The starting design is a 114-residue nanobody (VHH) modelled against a transposase from Actinomycetes, of which the sequence shown may be a single domain.

Target: MGQWRGPDGILVEAIILDDRPLLRVTHNIGGRTYLRGYCHNVTELHRHGVDLAELVEDRPLDHPETPGRP

Starting design: QVQLVESGGGLVQAEGSLRLSCLVSGDISNVIEMGWYRQAPGKQREFVARISLGIFIRYADSVRGRFTISKDNSKKTLYLQMGSLQPEDTAVYYCRLGRRRDYWGQGTQVTVSS

Predicted structure:
């Protein structure tokens, strides 16, 4: 599962929900975590105030990223 | 439904180069993640390279500096430029879109002779 951090406590996580890949956007303010929303693709990130140019890749939260069979 | 077709494999001498292509049946401009994996005989499939969020590139340590992943959104194609090939790079190479379930192409064989 991929994870990226932005300024002002922004966190973007790649997740699977109901067999669909999504991005979950949260932000941490004052030690509290708030959900901003979900994105079905990269372009939707801007709707939640996320600037791709300001994101940095974080350490993986989940391991392993095991590929399935062909 | 998205289809993936890998091509560009073949037989090449050590220190040679190949470029693999993965043609995707759908738009790839905004996909969350896409990448390359490989499987050598008798080994588990292993990660080679990926692009996440369109801009974050990662490589397996074994290929860093020798391989370059890229994509061309207008051609709906993911590429893997492989240089300085060694016999250990011999494998079937697979393209993958995202991380959900087993959506893989049939793969393309790369054979590196000494």
């Amino acid at each position: 599962m991929g994870q990226w951090r932005g300024p002002d406590g922004i966190l973007v996580e790649a997740i699977i929900l109901d067999d669909r890949p999504l991005l979950r956007v949260t932000h941490n303010i004052g030690g509290r975590t708030y959900l901003r929303g979900y994105c079905h693709n990269v372009t939707e990130l801007h709707r939640h105030g996320v600037d791709l140019a300001e994101l940095v890749e974080d350490r993986p939260l989940d391991h392993p990223e095991t590929p399935g069979r062909p | 439904q998205v289809q993936l077709v890998e091509s560009g494999g073949g037989l090449v001498q050590a220190e040679g180069s190949l470029r693999l292509s993965c043609l995707v049946s759908g738009d790839i401009s905004n996909v969350i993640e896409m990448g390359w994996y490989r499987q050598a005989p008798g080994k588990q499939r292993e990660f080679v390279a990926r692009i996440s969020l369109g801009i974050f590139i990662r490589y397996a340590d074994s290929v860093r500096g020798r391989f370059t992943i890229s994509k061309d959104n207008s051609k709906k194609t993911l590429y893997l430029q492989m240089g300085s090939l060694q016999p250990e790079d011999t494998a079937v190479y697979y393209c993958r879109l995202g991380r959900r379930r087993d959506y893989w192409g049939q793969g393309t064989q790369v054979t590196v002779s000494s």

Residues are numbered sequentially along each chain, not by an antibody scheme. In the binder's CDR1, N30 makes a backbone hydrogen bond with target V42, and I32 rests on target P21, L22 and L23. In CDR2, S52, L53, I55 and F56 cover a largely hydrophobic surface around target W4 and L52, while binder R50 and R58 meet target E57. In CDR3, R99 and R100 touch target M1 and P21, respectively. All structures here are computer models, and every effect on binding is predicted from them rather than measured.

Mutations always refer to the binder. Each design is made from and compared with the baseline, the best design so far.

## Design 1: R50G/R58F

R50G/R58F seems to diminish predicted affinity greatly. In the baseline, R50 forms a salt bridge with target E57, and R58 lies against the same glutamate. The variant cannot be placed reliably, but removing both positive charges beside an acidic residue is a plausible cause.

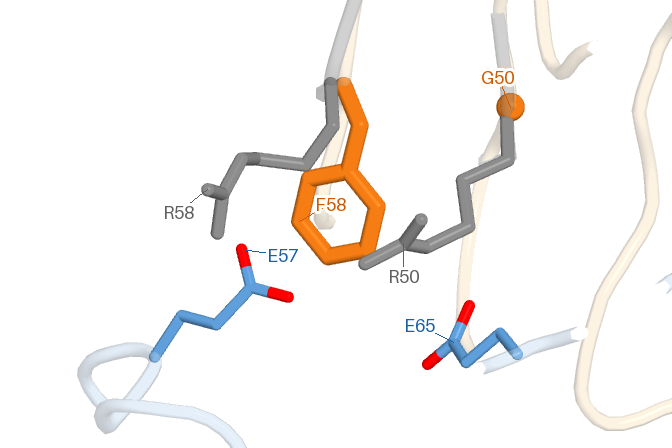
R50G/R58F laid onto the baseline pose, with old side chains in gray, new ones in orange, and target E57 and E65 in blue. In every panel, a dashed line is a polar contact in that particular model; the discussion ignores those that don't recur across predictions.

## Design 2: I32F/L53I

The I32F/L53I variant shows poorer predicted binding. Binder I32 and L53 both touch target L23, and L53 also reaches target W4, V42 and L52. The new contacts are uncertain; a bulky ring or a repositioned branch may fit this surface less well despite being hydrophobic.

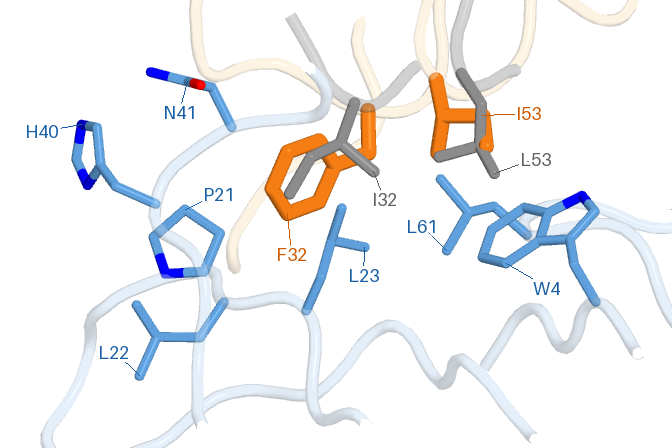
I32F/L53I with target W4, P21, L22 and L23.

## Design 3: I32L/R58K

I32L/R58K is predicted to leave the nanobody a weaker binder. Both mutations are conservative, yet they reshape the side chains facing target P21 to L23 and target E57. No dependable pose emerges to show which matters.

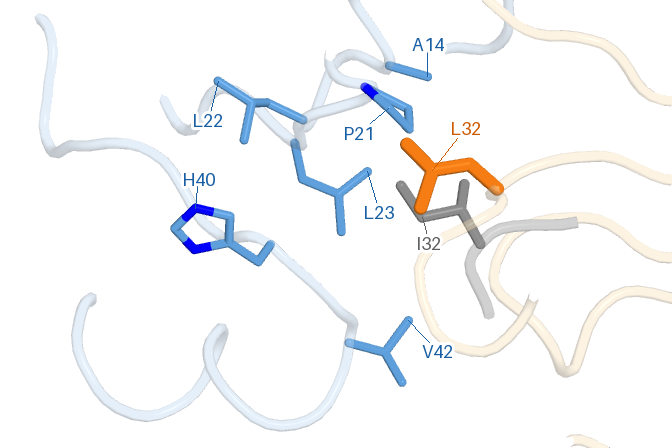
I32L among target P21, L22, L23, H40 and V42.

## Design 4: N30I/L53Y

The N30I/L53Y variant is expected to be far less able to bind the target. Baseline N30 lies against target N41, and L53 occupies the hydrophobic patch beside target W4. Tyrosine may be too large or polar there, although the pose is unresolved and N30I could contribute.

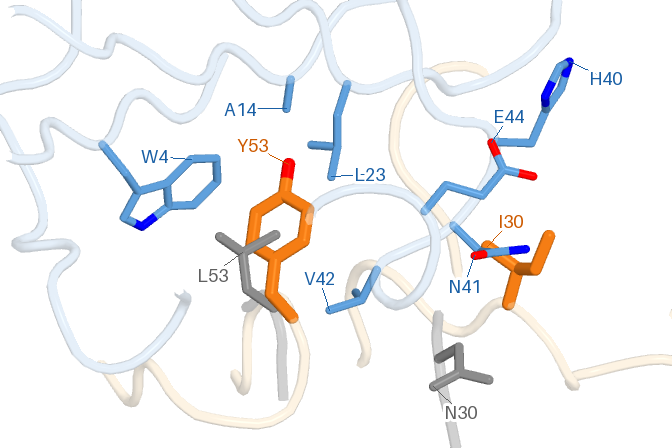
N30I/L53Y overlaid on the baseline pose, with target W4, L23, N41 and V42.

## Design 5: I32L/R100S

I32L/R100S appears to lower the computed affinity. Both original residues lean on target P21, and serine is much shorter than arginine. Packing around that proline may suffer, but the variant's contacts cannot be assigned.

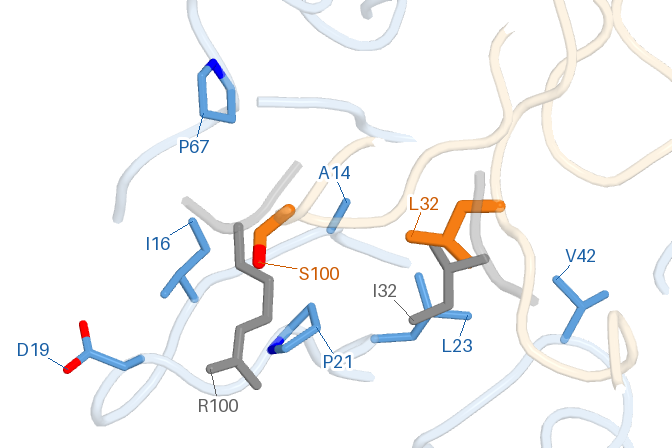
I32L/R100S with target I16, D19, P21 and L23.

## Design 6: I32N

The I32N variant shows poorer binding in the model. Its placement is uncertain, but this single mutation puts a polar amide where isoleucine meets target P21, L22 and L23, suggesting that the position needs a nonpolar side chain.

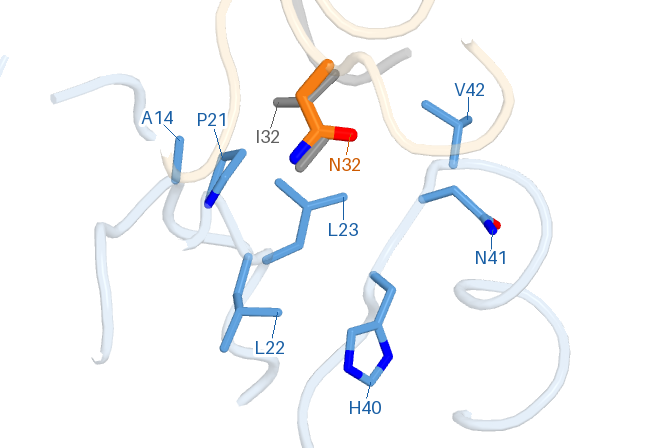
I32N superimposed on the baseline pose, beside target P21, L22 and L23.

## Design 7: V31I/S52D

V31I/S52D yields a predicted weaker binder. Binder V31 only grazes target V42, whereas S52 sits against target W4. Pressing a carboxylate against that ring could be costly, though the mutations are not separated and no reliable pose supports the inference.

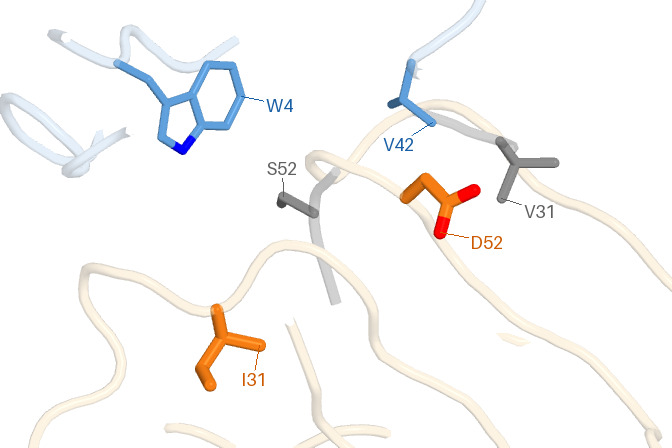
V31I/S52D with target W4 and V42.

## Design 8: R96K/R100K

The R96K/R100K variant is expected to be about as able to bind as the baseline. Position 96 trades marginal contact with target P67 and G68 for packing against P70, and position 100 shifts from target P21 to D19. Both charges are kept, which may explain the tolerance. The starting design remains the baseline.

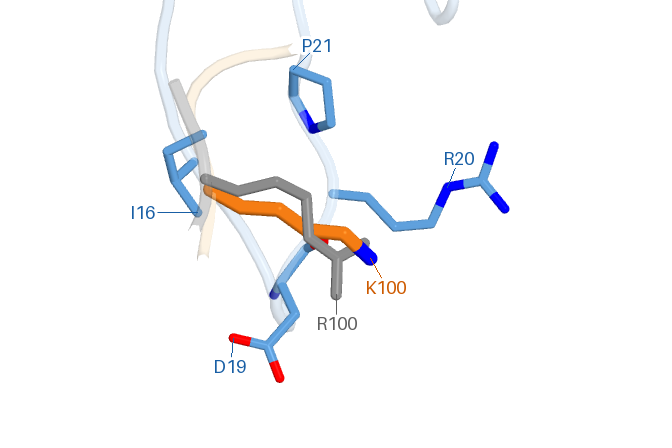
R100K near target I16, D19, R20 and P21.

## Design 9: I32L/D102M

I32L/D102M seems to enhance predicted affinity. Binder L32 keeps the contacts with target P21 to L23 and adds H40, N41 and V42. Binder D102 only skims target G68 and R69, whereas M102 rests on target P21 and forms a backbone hydrogen bond with D19. Binder F47 also gains contact with target E65.

Because I32L accompanies losses in designs 3 and 5, the methionine may be the more useful mutation, but this design does not isolate it. Both are carried into the new baseline.

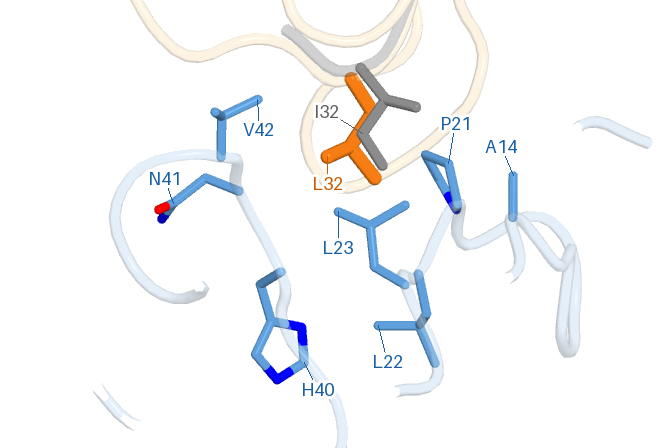
I32L with target P21 to L23 and H40 to V42.

## Design 10: L53M/R100N

The L53M/R100N variant shows much poorer predicted binding. In this baseline, R100 makes only glancing contact with target D19 to P21, while L53 remains seated among target W4, L23, V42 and L52. Losing leucine's branched shape is thus the likelier cause, although the variant's own contacts are unknown.

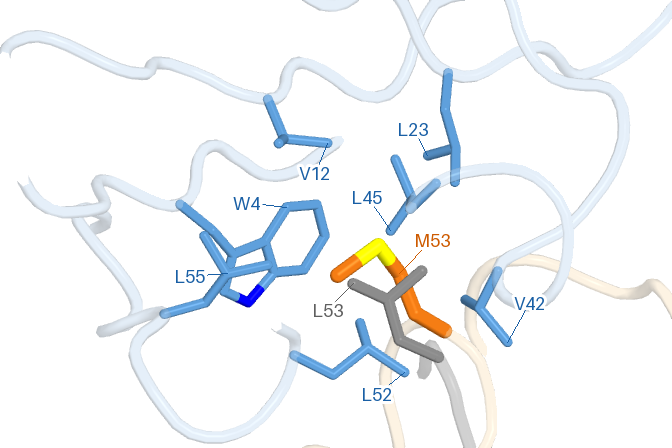
L53M among target W4, L23, V42 and L52.

## Design 11: M102R

M102R is predicted to leave the nanobody a much weaker binder. The variant has no well-defined pose. Arginine could in principle keep the backbone hydrogen bond to target D19 and even complement its charge, so the loss suggests that methionine's nonpolar packing against target P21 is important.

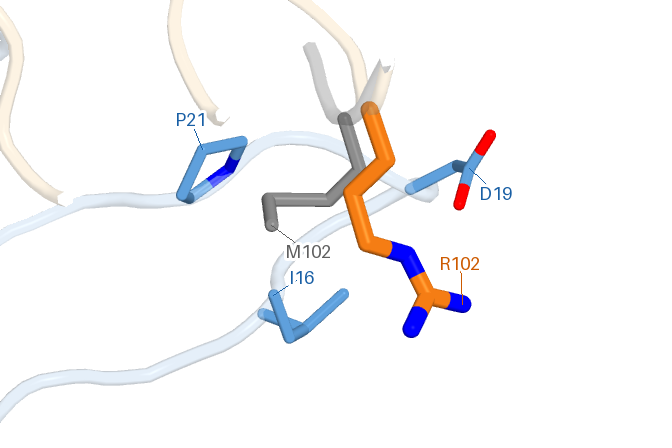
M102R beside target I16, D19 and P21.

## Design 12: L32N/R58T

The L32N/R58T variant is computed to be far less able to bind. Binder L32 spans target P21 to L23 and H40 to V42, and R58 now forms a salt bridge with target E65, close to the like-charged target R59. Although the new arrangement is unclear, asparagine probably repeats the mismatch of design 6, and threonine cannot form that bridge.

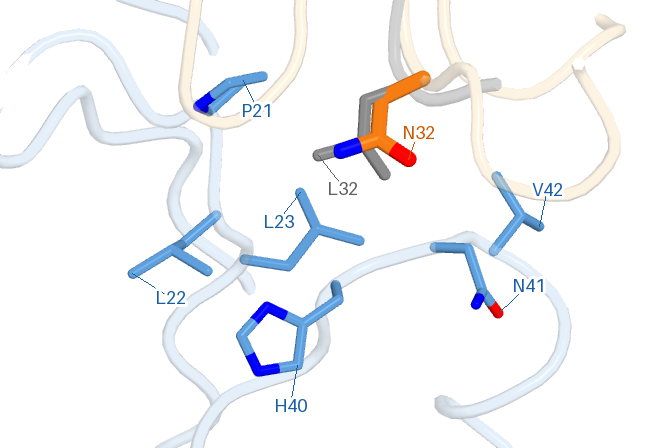
L32N laid onto the baseline pose, with target P21 to L23 and H40 to V42.

## Design 13: F56I

F56I seems to reduce modelled affinity sharply. Binder F56 lies against target W4, L55 and E57. The variant cannot be positioned with confidence, but the smaller, branched isoleucine presumably fails to replace the broad face of the aromatic ring.

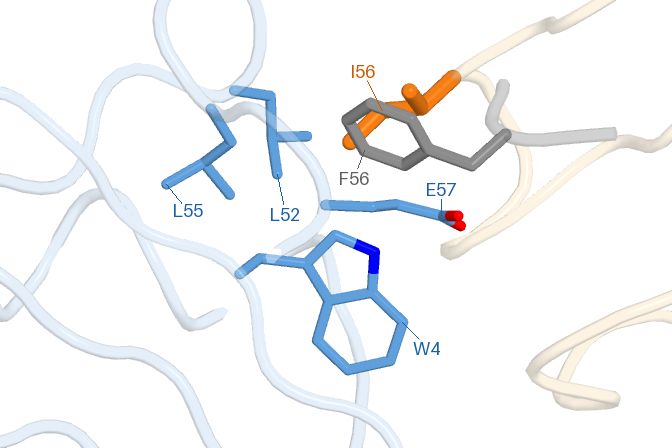
F56I with target W4, L52, L55 and E57.

## Design 14: L32I/R96L

The L32I/R96L variant shows much better predicted binding. The restored I32 touches target P21 to L23, H40 and N41, but not V42. Binder R96 only brushes target I16 and G68, and L96 has no persistent contact with the target.

These contacts do not explain so large a gain. Removing a charge at the base of CDR3 might help the loop settle, but neither mutation is tested alone. This design becomes the baseline.

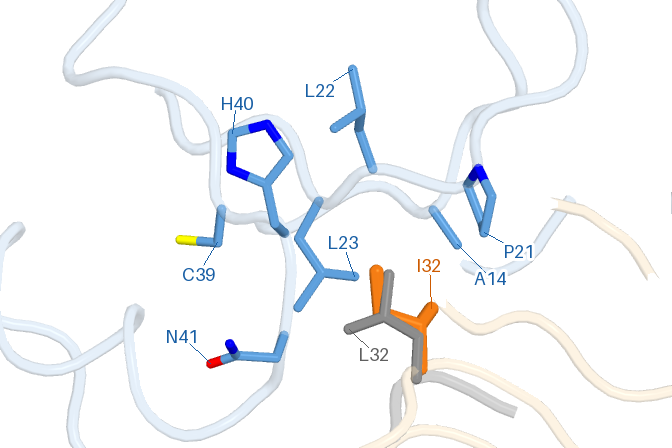
L32I among target P21 to L23 and C39 to N41.

## Design 15: I55W

I55W leaves the nanobody a weaker binder in the prediction. Isoleucine and tryptophan both contact target L52, so the larger ring gains no new partner. The contacts give no further reason for the loss.

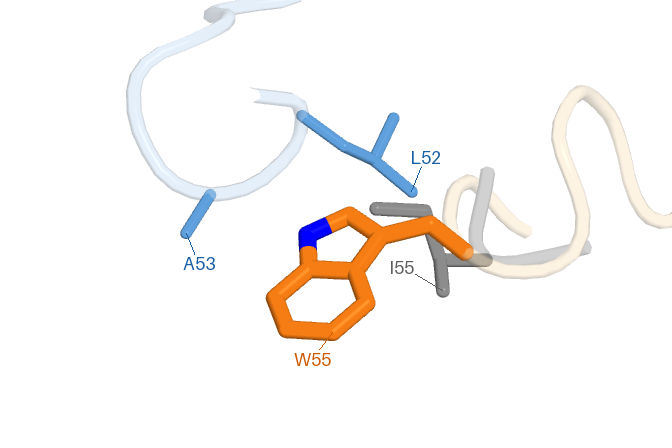
I55W next to target L52 and A53.

## Design 16: R58E/M102D

The R58E/M102D variant is expected to be much less able to bind the target. Baseline R58 lies against target R59 and hydrogen-bonds to the backbone of target H63, while M102 covers target I16 and P21 and pairs with the D19 backbone. The variant's pose is undetermined. Aspartate probably forfeits the nonpolar packing, and any attraction between the new glutamate and target R59 appears insufficient to compensate.

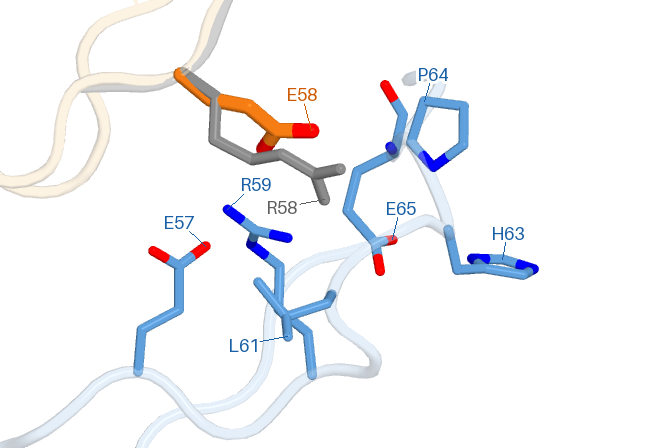
R58E overlaid on the baseline pose, with target E57, R59, H63 and E65.

## Design 17: E33M

E33M seems to raise predicted affinity. Binder E33 has no lasting contact with the target, whereas M33 settles against target M1. Exchanging a charge at the interface for nonpolar packing plausibly accounts for the gain, even though binder W104 loses contact with target P70. The mutation is carried into the baseline.

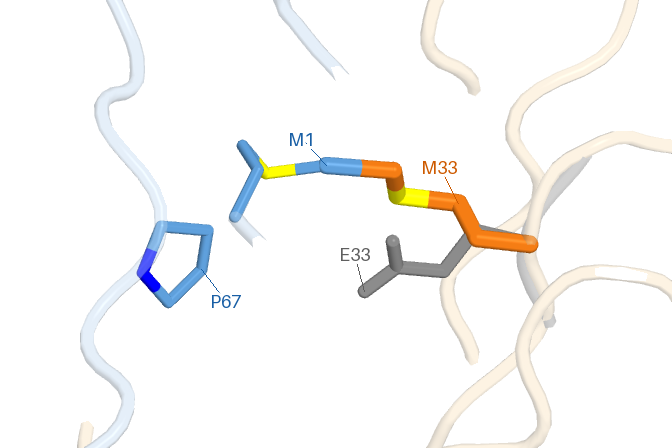
E33M with target M1 and P67.

## Design 18: L53W

The L53W variant shows far poorer computed binding. No trustworthy pose is obtained, but tryptophan is probably too large for the space that leucine fills among target W4, L23, V42 and L52. A need for close shape matching would also fit the losses in designs carrying isoleucine, tyrosine or methionine here.

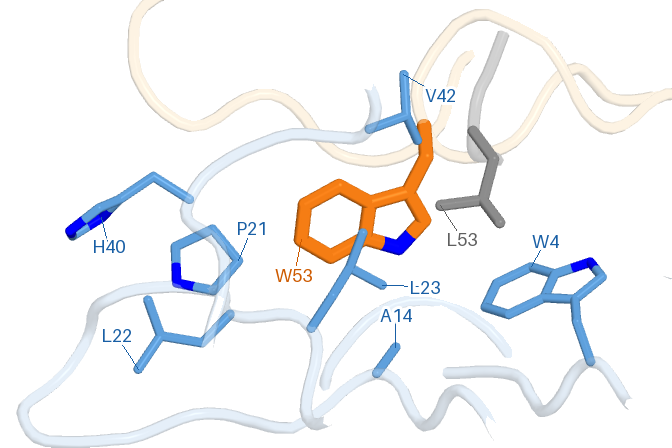
L53W among target W4, A14, L23 and V42.

## Design 19: N30I/G98D

N30I/G98D is predicted to make a much weaker binder. I30 retains the backbone hydrogen bond with target V42 and adds packing against N41 and T43, while D98 makes fuller contact with target P21 than glycine does. Binder W104 also gains target T66. However, binder I32, M33 and M102 lose their contacts with target N41, M1 and I16, respectively. The new contacts may come at the expense of more valuable ones, and neither mutation is kept.

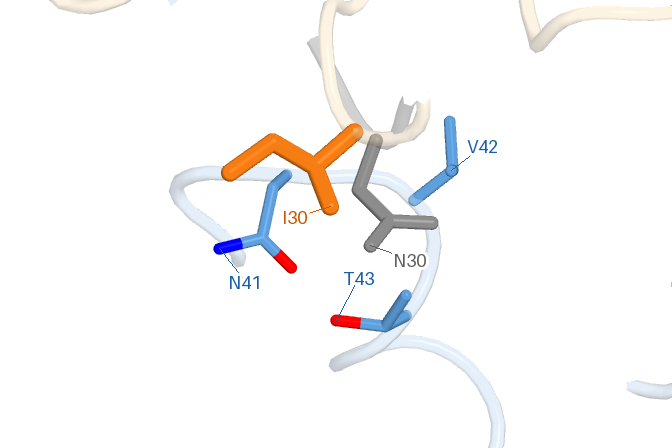
N30I beside target N41, V42 and T43.

## Final design and the target's preferences

The best design overall is design 17, which differs from the start by E33M/R96L/D102M. It is predicted to bind far better than the starting design, and its interface is modelled with confidence.

Final design: QVQLVESGGGLVQAEGSLRLSCLVSGDISNVIMMGWYRQAPGKQREFVARISLGIFIRYADSVRGRFTISKDNSKKTLYLQMGSLQPEDTAVYYCLLGRRRMYWGQGTQVTVSS

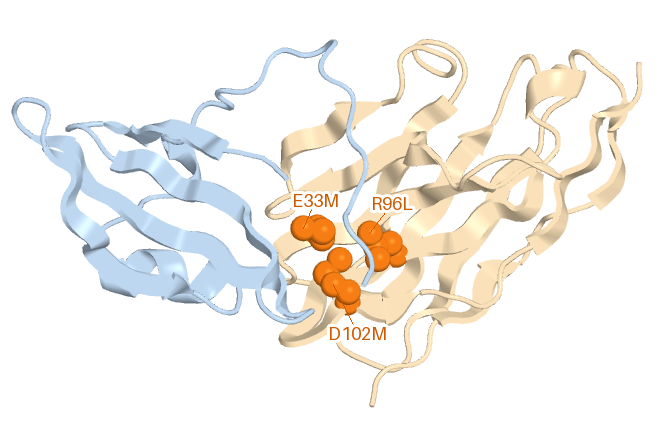
The whole final complex, with the target in pale blue, the binder in pale orange and the E33M/R96L/D102M side chains as orange spheres.

The predictions favor closely fitted hydrophobic side chains at the centre of the interface: isoleucine at binder position 32 against target P21 to L23, leucine at 53 among target W4, L23, V42 and L52, and phenylalanine at 56 beside target W4 and L55. Methionines extend this surface, with position 33 on target M1 and position 102 on target I16 and P21. Leucine at 96 accompanies a large predicted gain without a clear contact role.

The favored interface also has backbone hydrogen bonds from binder positions 30 and 102 to target V42 and D19. Binder R50 and R58 form salt bridges with target E65 and E57, respectively, although their partners vary between models and neither is mutated alone.

The predictions disfavor a polar residue at binder position 32, a charge at 102, loss of the ring at 56, and tryptophan at 53 or 55. Paired mutations also argue, less directly, against other replacements at 53, aspartate at 52 or 98, isoleucine at 30, and removal of the CDR2 arginines.